# Mutating a nanobody against a YgiT-type zinc finger protein

The target was a bacterial YgiT-type zinc finger domain-containing protein.

Target sequence: MKCHICGGEVKVATSDMPFKLEANRIVIFKNLPVLQCGQCGEYLIEDPVMARVEEMLDRIDASAELEIVRYAA

Starting nanobody, numbered sequentially along the chain: QVQLVESGGGLVQPGGSLRLSCAASGFRFILYTVAWFRQAPGKEREGVSWLIPKWGETTYVDSVKDRFTISRHNANNTVYLQMNMLKPEDTAIYYCAASRYLSGPRAPEGYDYWGQGTQVTVSS

A model of the two together, with the target as the first chain:
């Protein structure tokens, strides 16, 4: 797959990624599957992984201000 | 299917304010870089403001800094651009866009999803 920014080759990687859901609520996904461009270093997340993250977010306790979850396919 | 719909454009006097909305269906904005672009007649599409999914960071081009505010309302999956102290040079078609790239790409080529645009005209 080619990077839309620079045209370089993207490679499979994992990353720990924080998402701010609300002003006082953060969820950190550990081992999130990402693609990283080997030329410019940009990260992207493919649509199936995004969809899975959306499903996992629906199950997270809304009362917690900070949660750390492990990505699971 | 993914769809972005902009609204809130119109005609406004210099110094006035407008709030643009971008409603998404088929995906959640919280996971994507969201940006506003604009295109004035005879010019290339240029980025205006970015909302990055990591920590919810926001950035702006210098020409709109302190006048425009990008925000996201997760419950209705909508991103807003509050535009204050509008100037004639802000006249353009404004586009909402979303990217799977997490760094907030500046160029339009980095964006996967686009709305059809909403016209903003600043004229006395």
């Amino acid at each position: 797959m080619k990077c839309h920014i620079c045209g370089g080759e993207v490679k499979v990687a994992t990353s720990d990624m924080p998402f701010k859901l609300e002003a006082n609520r953060i969820v950190i996904f550990k081992n999130l599957p990402v693609l990283q461009c080997g030329q410019c270093g940009e990260y992207l997340i493919e649509d199936p992984v995004m969809a899975r993250v959306e499903e996992m977010l629906d199950r997270i306790d809304a009362s917690a201000e900070l949660e750390i979850v492990r990505y699971a396919a | 299917q993914v769809q972005l719909v902009e609204s809130g454009g119109g005609l406004v006097q210099p110094g006035g304010s407008l709030r643009l909305s971008c409603a998404a269906s088929g995906f959640r904005f919280i996971l994507y870089t969201v940006a506003w672009f604009r295109q004035a007649p005879g010019k290339e599409r240029e980025g205006v403001s970015w909302l990055i999914p990591k920590w919810g960071e926001t950035t702006y081009v210098d020409s709109v800094k302190d006048r425009f505010t990008i925000s996201r309302h997760n419950a209705n999956n909508t991103v807003y651009l509050q535009m204050n102290m509008l100037k004639p040079e802000d006249t353009a078609i404004y586009y909402c866009a979303a990217s799977r790239y997490l760094s907030g790409p500046r160029a339009p080529e980095g964006y996967d999803y686009w709305g059809q645009g909403t016209q903003v005209t600043v004229s006395s």

All structures and binding outcomes here were computed, not measured.

## Design 1: P105M

The binder's Pro105, in CDR3, rested against the target's Ile5. Under P105M, predicted binding was preserved. Methionine also reached the target's His4, but the extra contact brought no clear benefit, and the starting sequence remained the baseline.

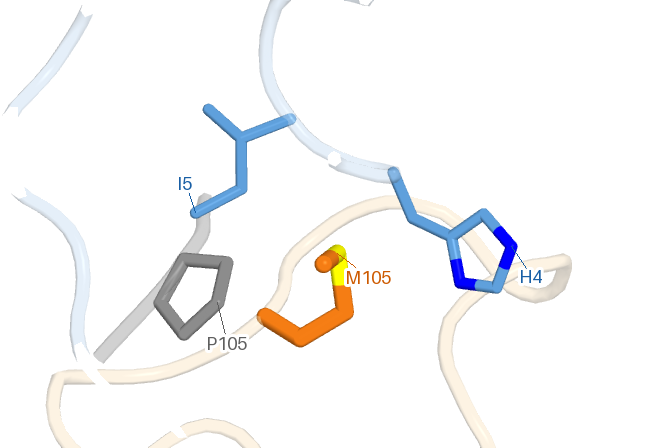
P105M, with the old side chain in gray, the new one in orange, and the target's His4 and Ile5 in blue. Each close-up shows one of several predicted models, with close polar atoms joined by dashes; the discussion ignores those that don't recur across predictions.

## Design 2: I30V/S103N

Ile30 in CDR1 touched the target's Lys20 and Leu21, while Ser103 in CDR3 hydrogen-bonded to the target's Glu42. With I30V/S103N installed, the nanobody was predicted to be an equivalent binder. The shorter valine kept only Leu21; asparagine lay against the target's Glu42 and Tyr43 and bonded to its Gly41 backbone. The mutations may have been neutral or offset each other, and neither was kept.

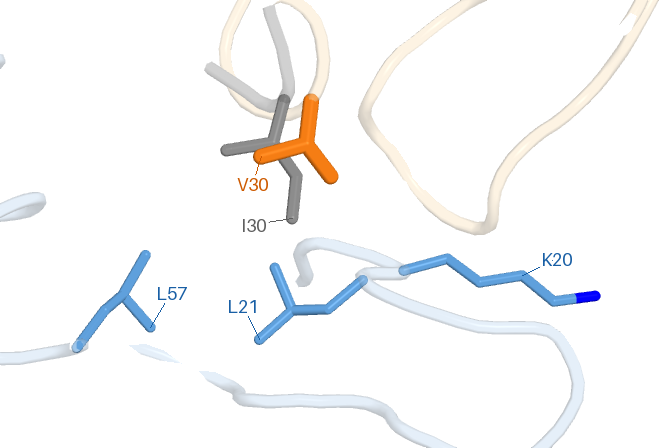
I30V with the target's Lys20, Leu21 and Leu57.

## Design 3: A107R

Ala107 in CDR3 had no lasting contact with the target. When it came to A107R, predicted binding got better. Arginine made no lasting contact either, so direct interactions did not explain the gain. Elsewhere, the binder's Arg100 gained a salt bridge to the target's Glu46, and framework Arg72 lost a hydrogen bond, suggesting an indirect effect. A107R entered the baseline.

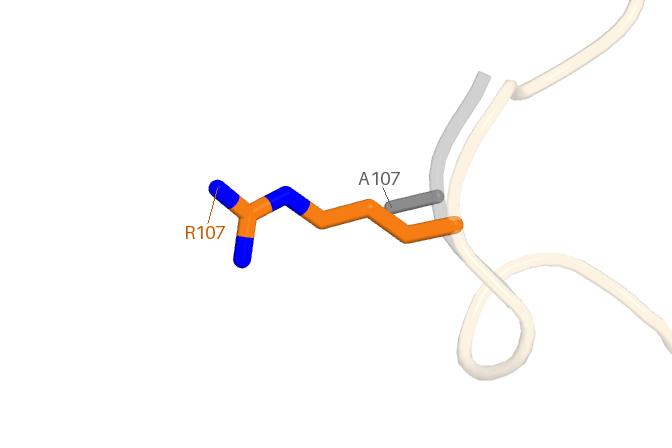
A107R, with no target residue near enough to draw.

## Design 4: S103L

Leucine replaced the binder's Ser103, a hydrogen-bond partner of the target's Glu42. With S103L, the modelled hold on the target loosened. Leucine bonded to Glu42 through its backbone and touched the target's Tyr43, while the binder's Tyr32 lost its bond to the target's Asp47. A bulky, nonpolar side chain may have been a poor neighbor for the charged Glu42.

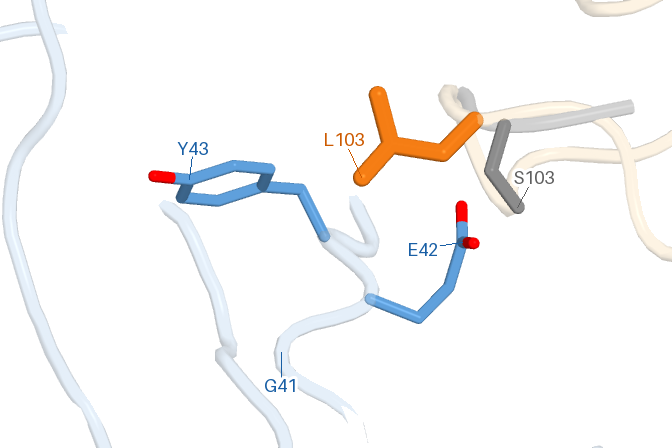
S103L with the target's Gly41, Glu42 and Tyr43.

## Design 5: R100K

Arg100 in CDR3 touched the target's Leu44, paired backbones with its Ile45 and formed a salt bridge with its Glu46. The R100K variant showed reduced predicted binding. Lysine kept the backbone bond but left Leu44 and switched its salt bridge to the target's Asp47, which lost its bond to the binder's Tyr32. In this background, positive charge alone apparently could not replace arginine's reach and shape.

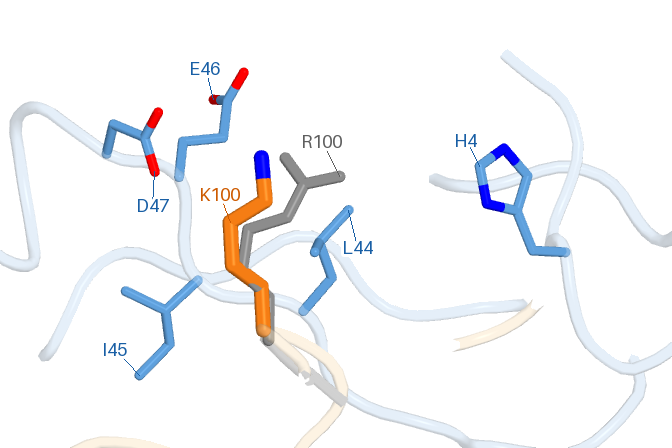
R100K with the target's Leu44, Ile45, Glu46 and Asp47.

## Design 6: R28T/Y101G

Arg28 in CDR1 contacted the target's Glu54 and formed a salt bridge with its Asp58. Tyr101 in CDR3 lay against the target's His4, Ile5, Glu42 and Leu44, and bonded to the His4 backbone. Of the baseline and the R28T/Y101G variant, the better predicted binder was the baseline, by far.

Threonine bonded to Glu54 but gave up Asp58, glycine only grazed the target, and the binder's Arg100 lost its backbone pairing. Removing the aromatic ring was probably costly, although neither mutation was tested alone.

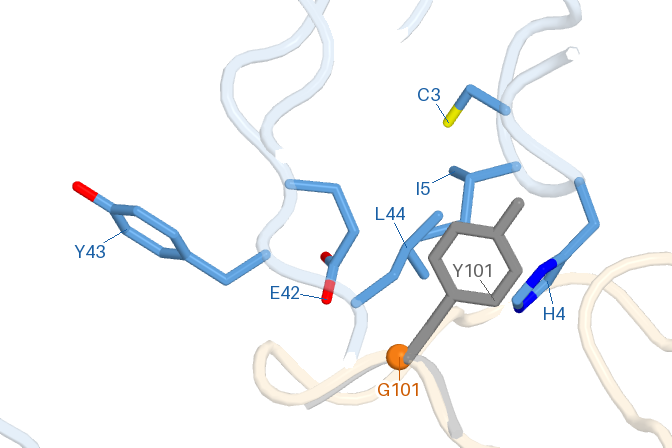
Y101G with the target's His4, Ile5, Glu42 and Leu44.

## Design 7: G110I

Gly110 in CDR3 only brushed the target's Ile5. Under G110I, predicted binding was impaired. Isoleucine settled against the target's His4 and Ile5, but the binder's Arg100 lost its salt bridge. The loop may have needed glycine's small size or backbone freedom more than added contact.

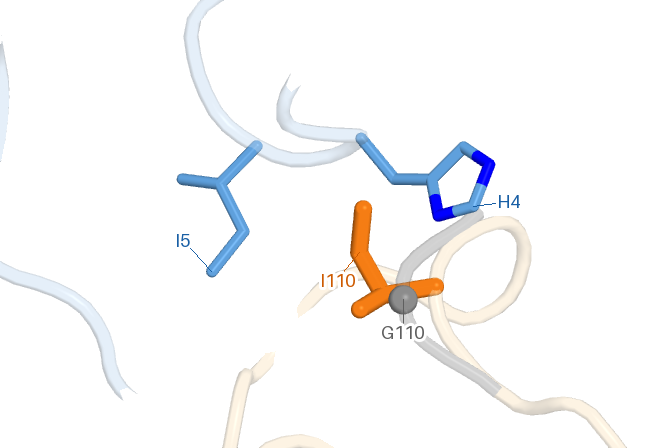
G110I with the target's His4 and Ile5.

## Design 8: P53Y

Pro53 in CDR2 made glancing contact with the target's Phe19 and Lys20. With P53Y installed, the nanobody came out as an equivalent binder in the prediction. Tyrosine leaned on Phe19, but the binder's Lys54 lost its backbone bond to Lys20, so gains and losses may have cancelled. The baseline still carried only A107R.

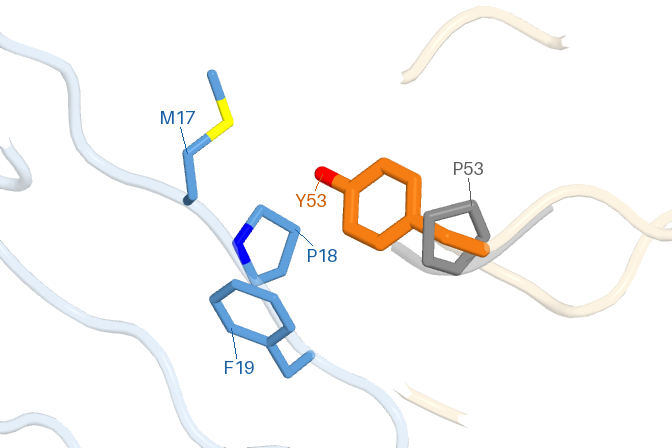
P53Y with the target's Met17, Pro18 and Phe19.

## Design 9: R100L

Leucine replaced the binder's Arg100, which engaged the target's Leu44, Ile45 and Glu46. For R100L, predicted binding got far worse. Leucine merely skimmed this stretch, losing both the salt bridge and the backbone bond that lysine had retained. A shorter, uncharged side chain seemed badly suited to this acidic patch.

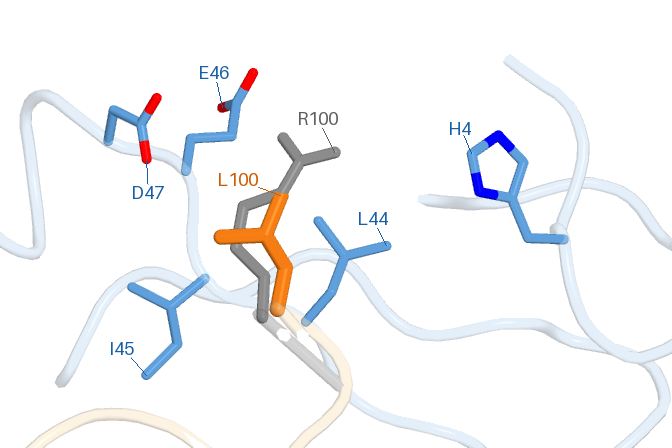
R100L with the target's Leu44, Ile45, Glu46 and Asp47.

## Design 10: G110K

The binder's Gly110, at the fringe of the target's Ile5, became lysine. With G110K, the computed hold loosened sharply. Lysine found no stable partner, and the binder's Arg28 and Tyr32 lost hydrogen bonds to the target's Glu54 and Asp47, respectively. With both nonpolar and charged replacements faring worse, glycine probably mattered for the loop's shape.

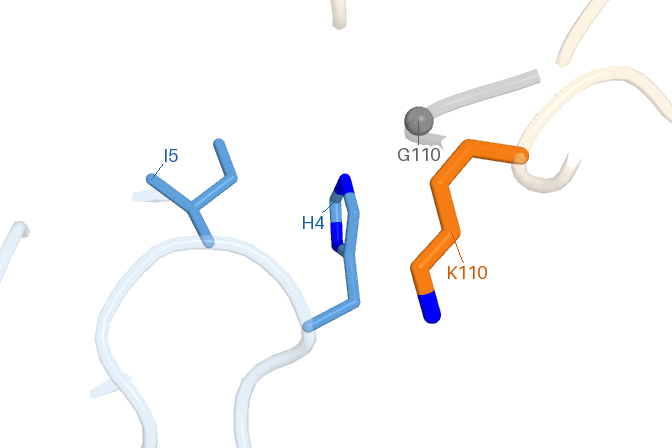
G110K with the target's His4 and Ile5.

## Design 11: K54Q/S103G

The binder's Lys54 paired backbones with the target's Lys20, and the binder's Ser103 bonded to the target's Glu42. The K54Q/S103G variant showed improved predicted binding. Glutamine kept the pairing and touched the target's Met17, while glycine held Glu42 through its backbone. Removing a positive charge near Lys20 or relaxing CDR3 could have helped, but the effects were not separated. Both mutations joined the baseline.

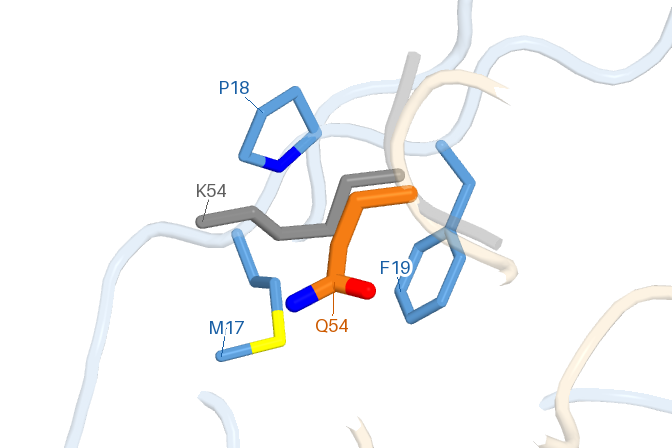
K54Q with the target's Met17, Pro18 and Phe19.

## Design 12: Y113W

Tyr113 in CDR3 hydrogen-bonded to the target's Asp47. Between the baseline and the Y113W variant, the prediction favored the baseline. Tryptophan made no persistent contact, and the binder's Tyr32 also let go of Asp47. The larger ring apparently could not substitute for a hydroxyl placed to meet that carboxylate.

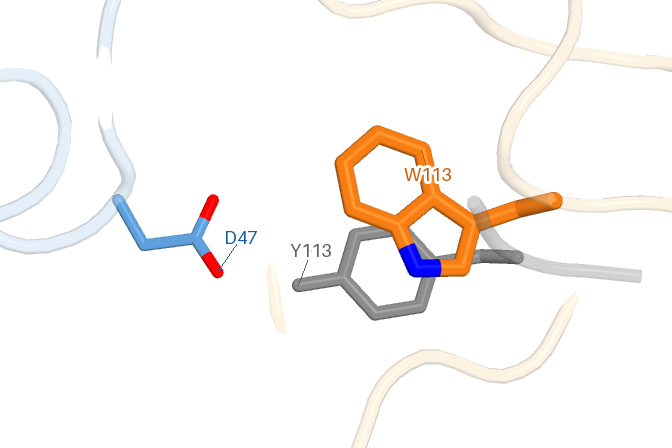
Y113W with the target's Asp47.

## Design 13: F29L

Phe29 in CDR1 had no regular partner on the target. Under F29L, modelled binding was preserved. Leucine also stayed off the interface, which probably explained why a swap between hydrophobic residues was tolerated. It was not carried forward.

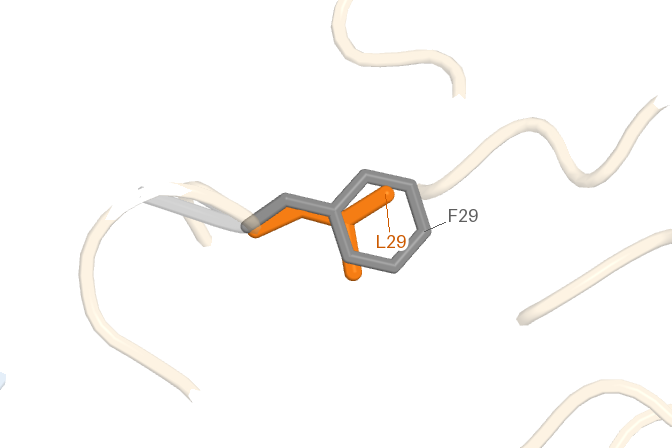
F29L, with no target residue near enough to draw.

## Design 14: P53A

In the current baseline, the binder's Pro53 rested on the target's Phe19. With P53A installed, the nanobody was predicted to be a superior binder. Alanine lost that contact, but other binder residues gained: Gln54 bonded to the target's Pro18 backbone, Leu31 reached the target's Leu57, and Arg28 added a salt bridge to the target's Glu54.

The last two gains had also appeared with the neutral P53Y, so they were unlikely to be the whole explanation. A small residue free of proline's ring may have let CDR2 settle better. P53A joined the baseline.

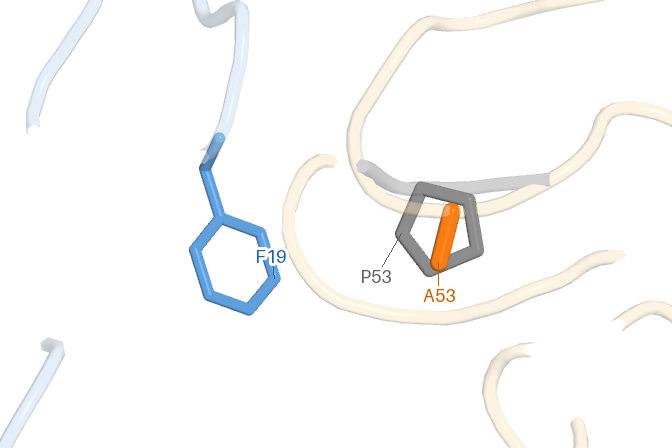
P53A with the target's Phe19.

## Design 15: Y113V

Valine replaced the binder's Tyr113, still bonded to the target's Asp47. In the case of Y113V, predicted binding got worse. Like tryptophan, valine failed to engage the target, and the binder's Tyr32 again lost Asp47. The shared result with larger and smaller residues pointed to tyrosine's reach and hydroxyl as the likely requirement.

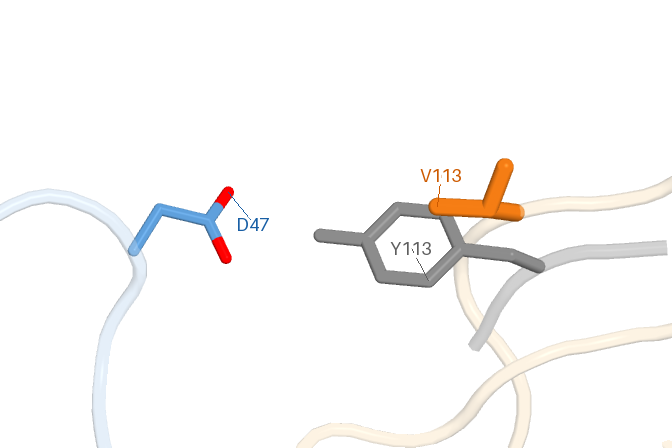
Y113V with the target's Asp47.

## Design 16: R28K/R100K

The binder's Arg28 formed salt bridges with the target's Glu54 and Asp58, while the binder's Arg100 held the target's Leu44, Ile45 and Glu46. With R28K/R100K, the predicted hold was essentially unchanged. Lys28 lost the Glu54 salt bridge but kept the other contacts, and Lys100 retained only the Ile45 backbone bond.

R100K alone had hurt earlier, so either R28K or the newer background may have compensated; the contacts did not settle which. The baseline stood.

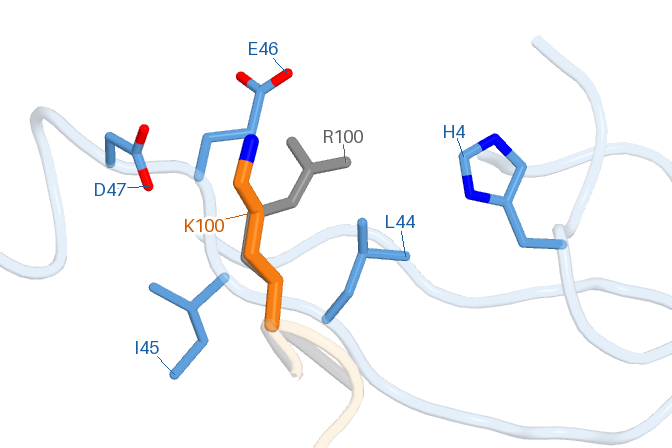
R100K with the target's Leu44, Ile45, Glu46 and Asp47.

## The final design and what the target wants

The best design was P53A/K54Q/S103G/A107R, with a confidently modelled interface and far better predicted binding than the start.

Final sequence: QVQLVESGGGLVQPGGSLRLSCAASGFRFILYTVAWFRQAPGKEREGVSWLIAQWGETTYVDSVKDRFTISRHNANNTVYLQMNMLKPEDTAIYYCAASRYLGGPRRPEGYDYWGQGTQVTVSS

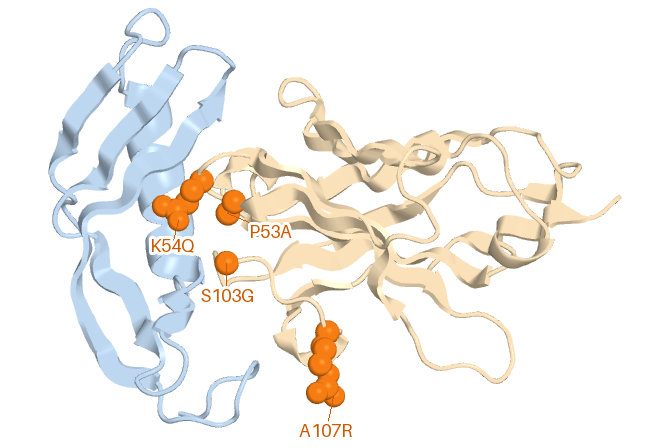
The final complex, with the target in pale blue, the binder in pale orange and the mutated side chains as orange spheres.

The predictions favored a CDR3 that paired backbones with the target, through binder positions 100 and 102 meeting the target's Ile45 and Tyr43. Position 100 suited a long, positive side chain, most reliably arginine. The binder's Tyr101 covered the target's His4, Ile5 and Leu44, and tyrosine was preferred at binder position 113, where it joined Tyr32 in bonding to the target's Asp47.

In CDR1, the favored design kept a positive residue at 28 facing the target's Glu54 and Asp58. The binder's Leu31 and Trp55 supplied hydrophobic contact, though neither was varied. The predictions also favored alanine at binder position 53, Gln54 together with Gly103, and Arg107 despite its lack of direct contact.

They disfavored leucine at binder positions 100 or 103, bulky replacements for Gly110, and removing Arg28 and Tyr101 together. Adding bulk for extra contact did not improve predicted binding, while the designs that advanced all preserved CDR3's backbone pairing and both tyrosine bonds to the target's Asp47.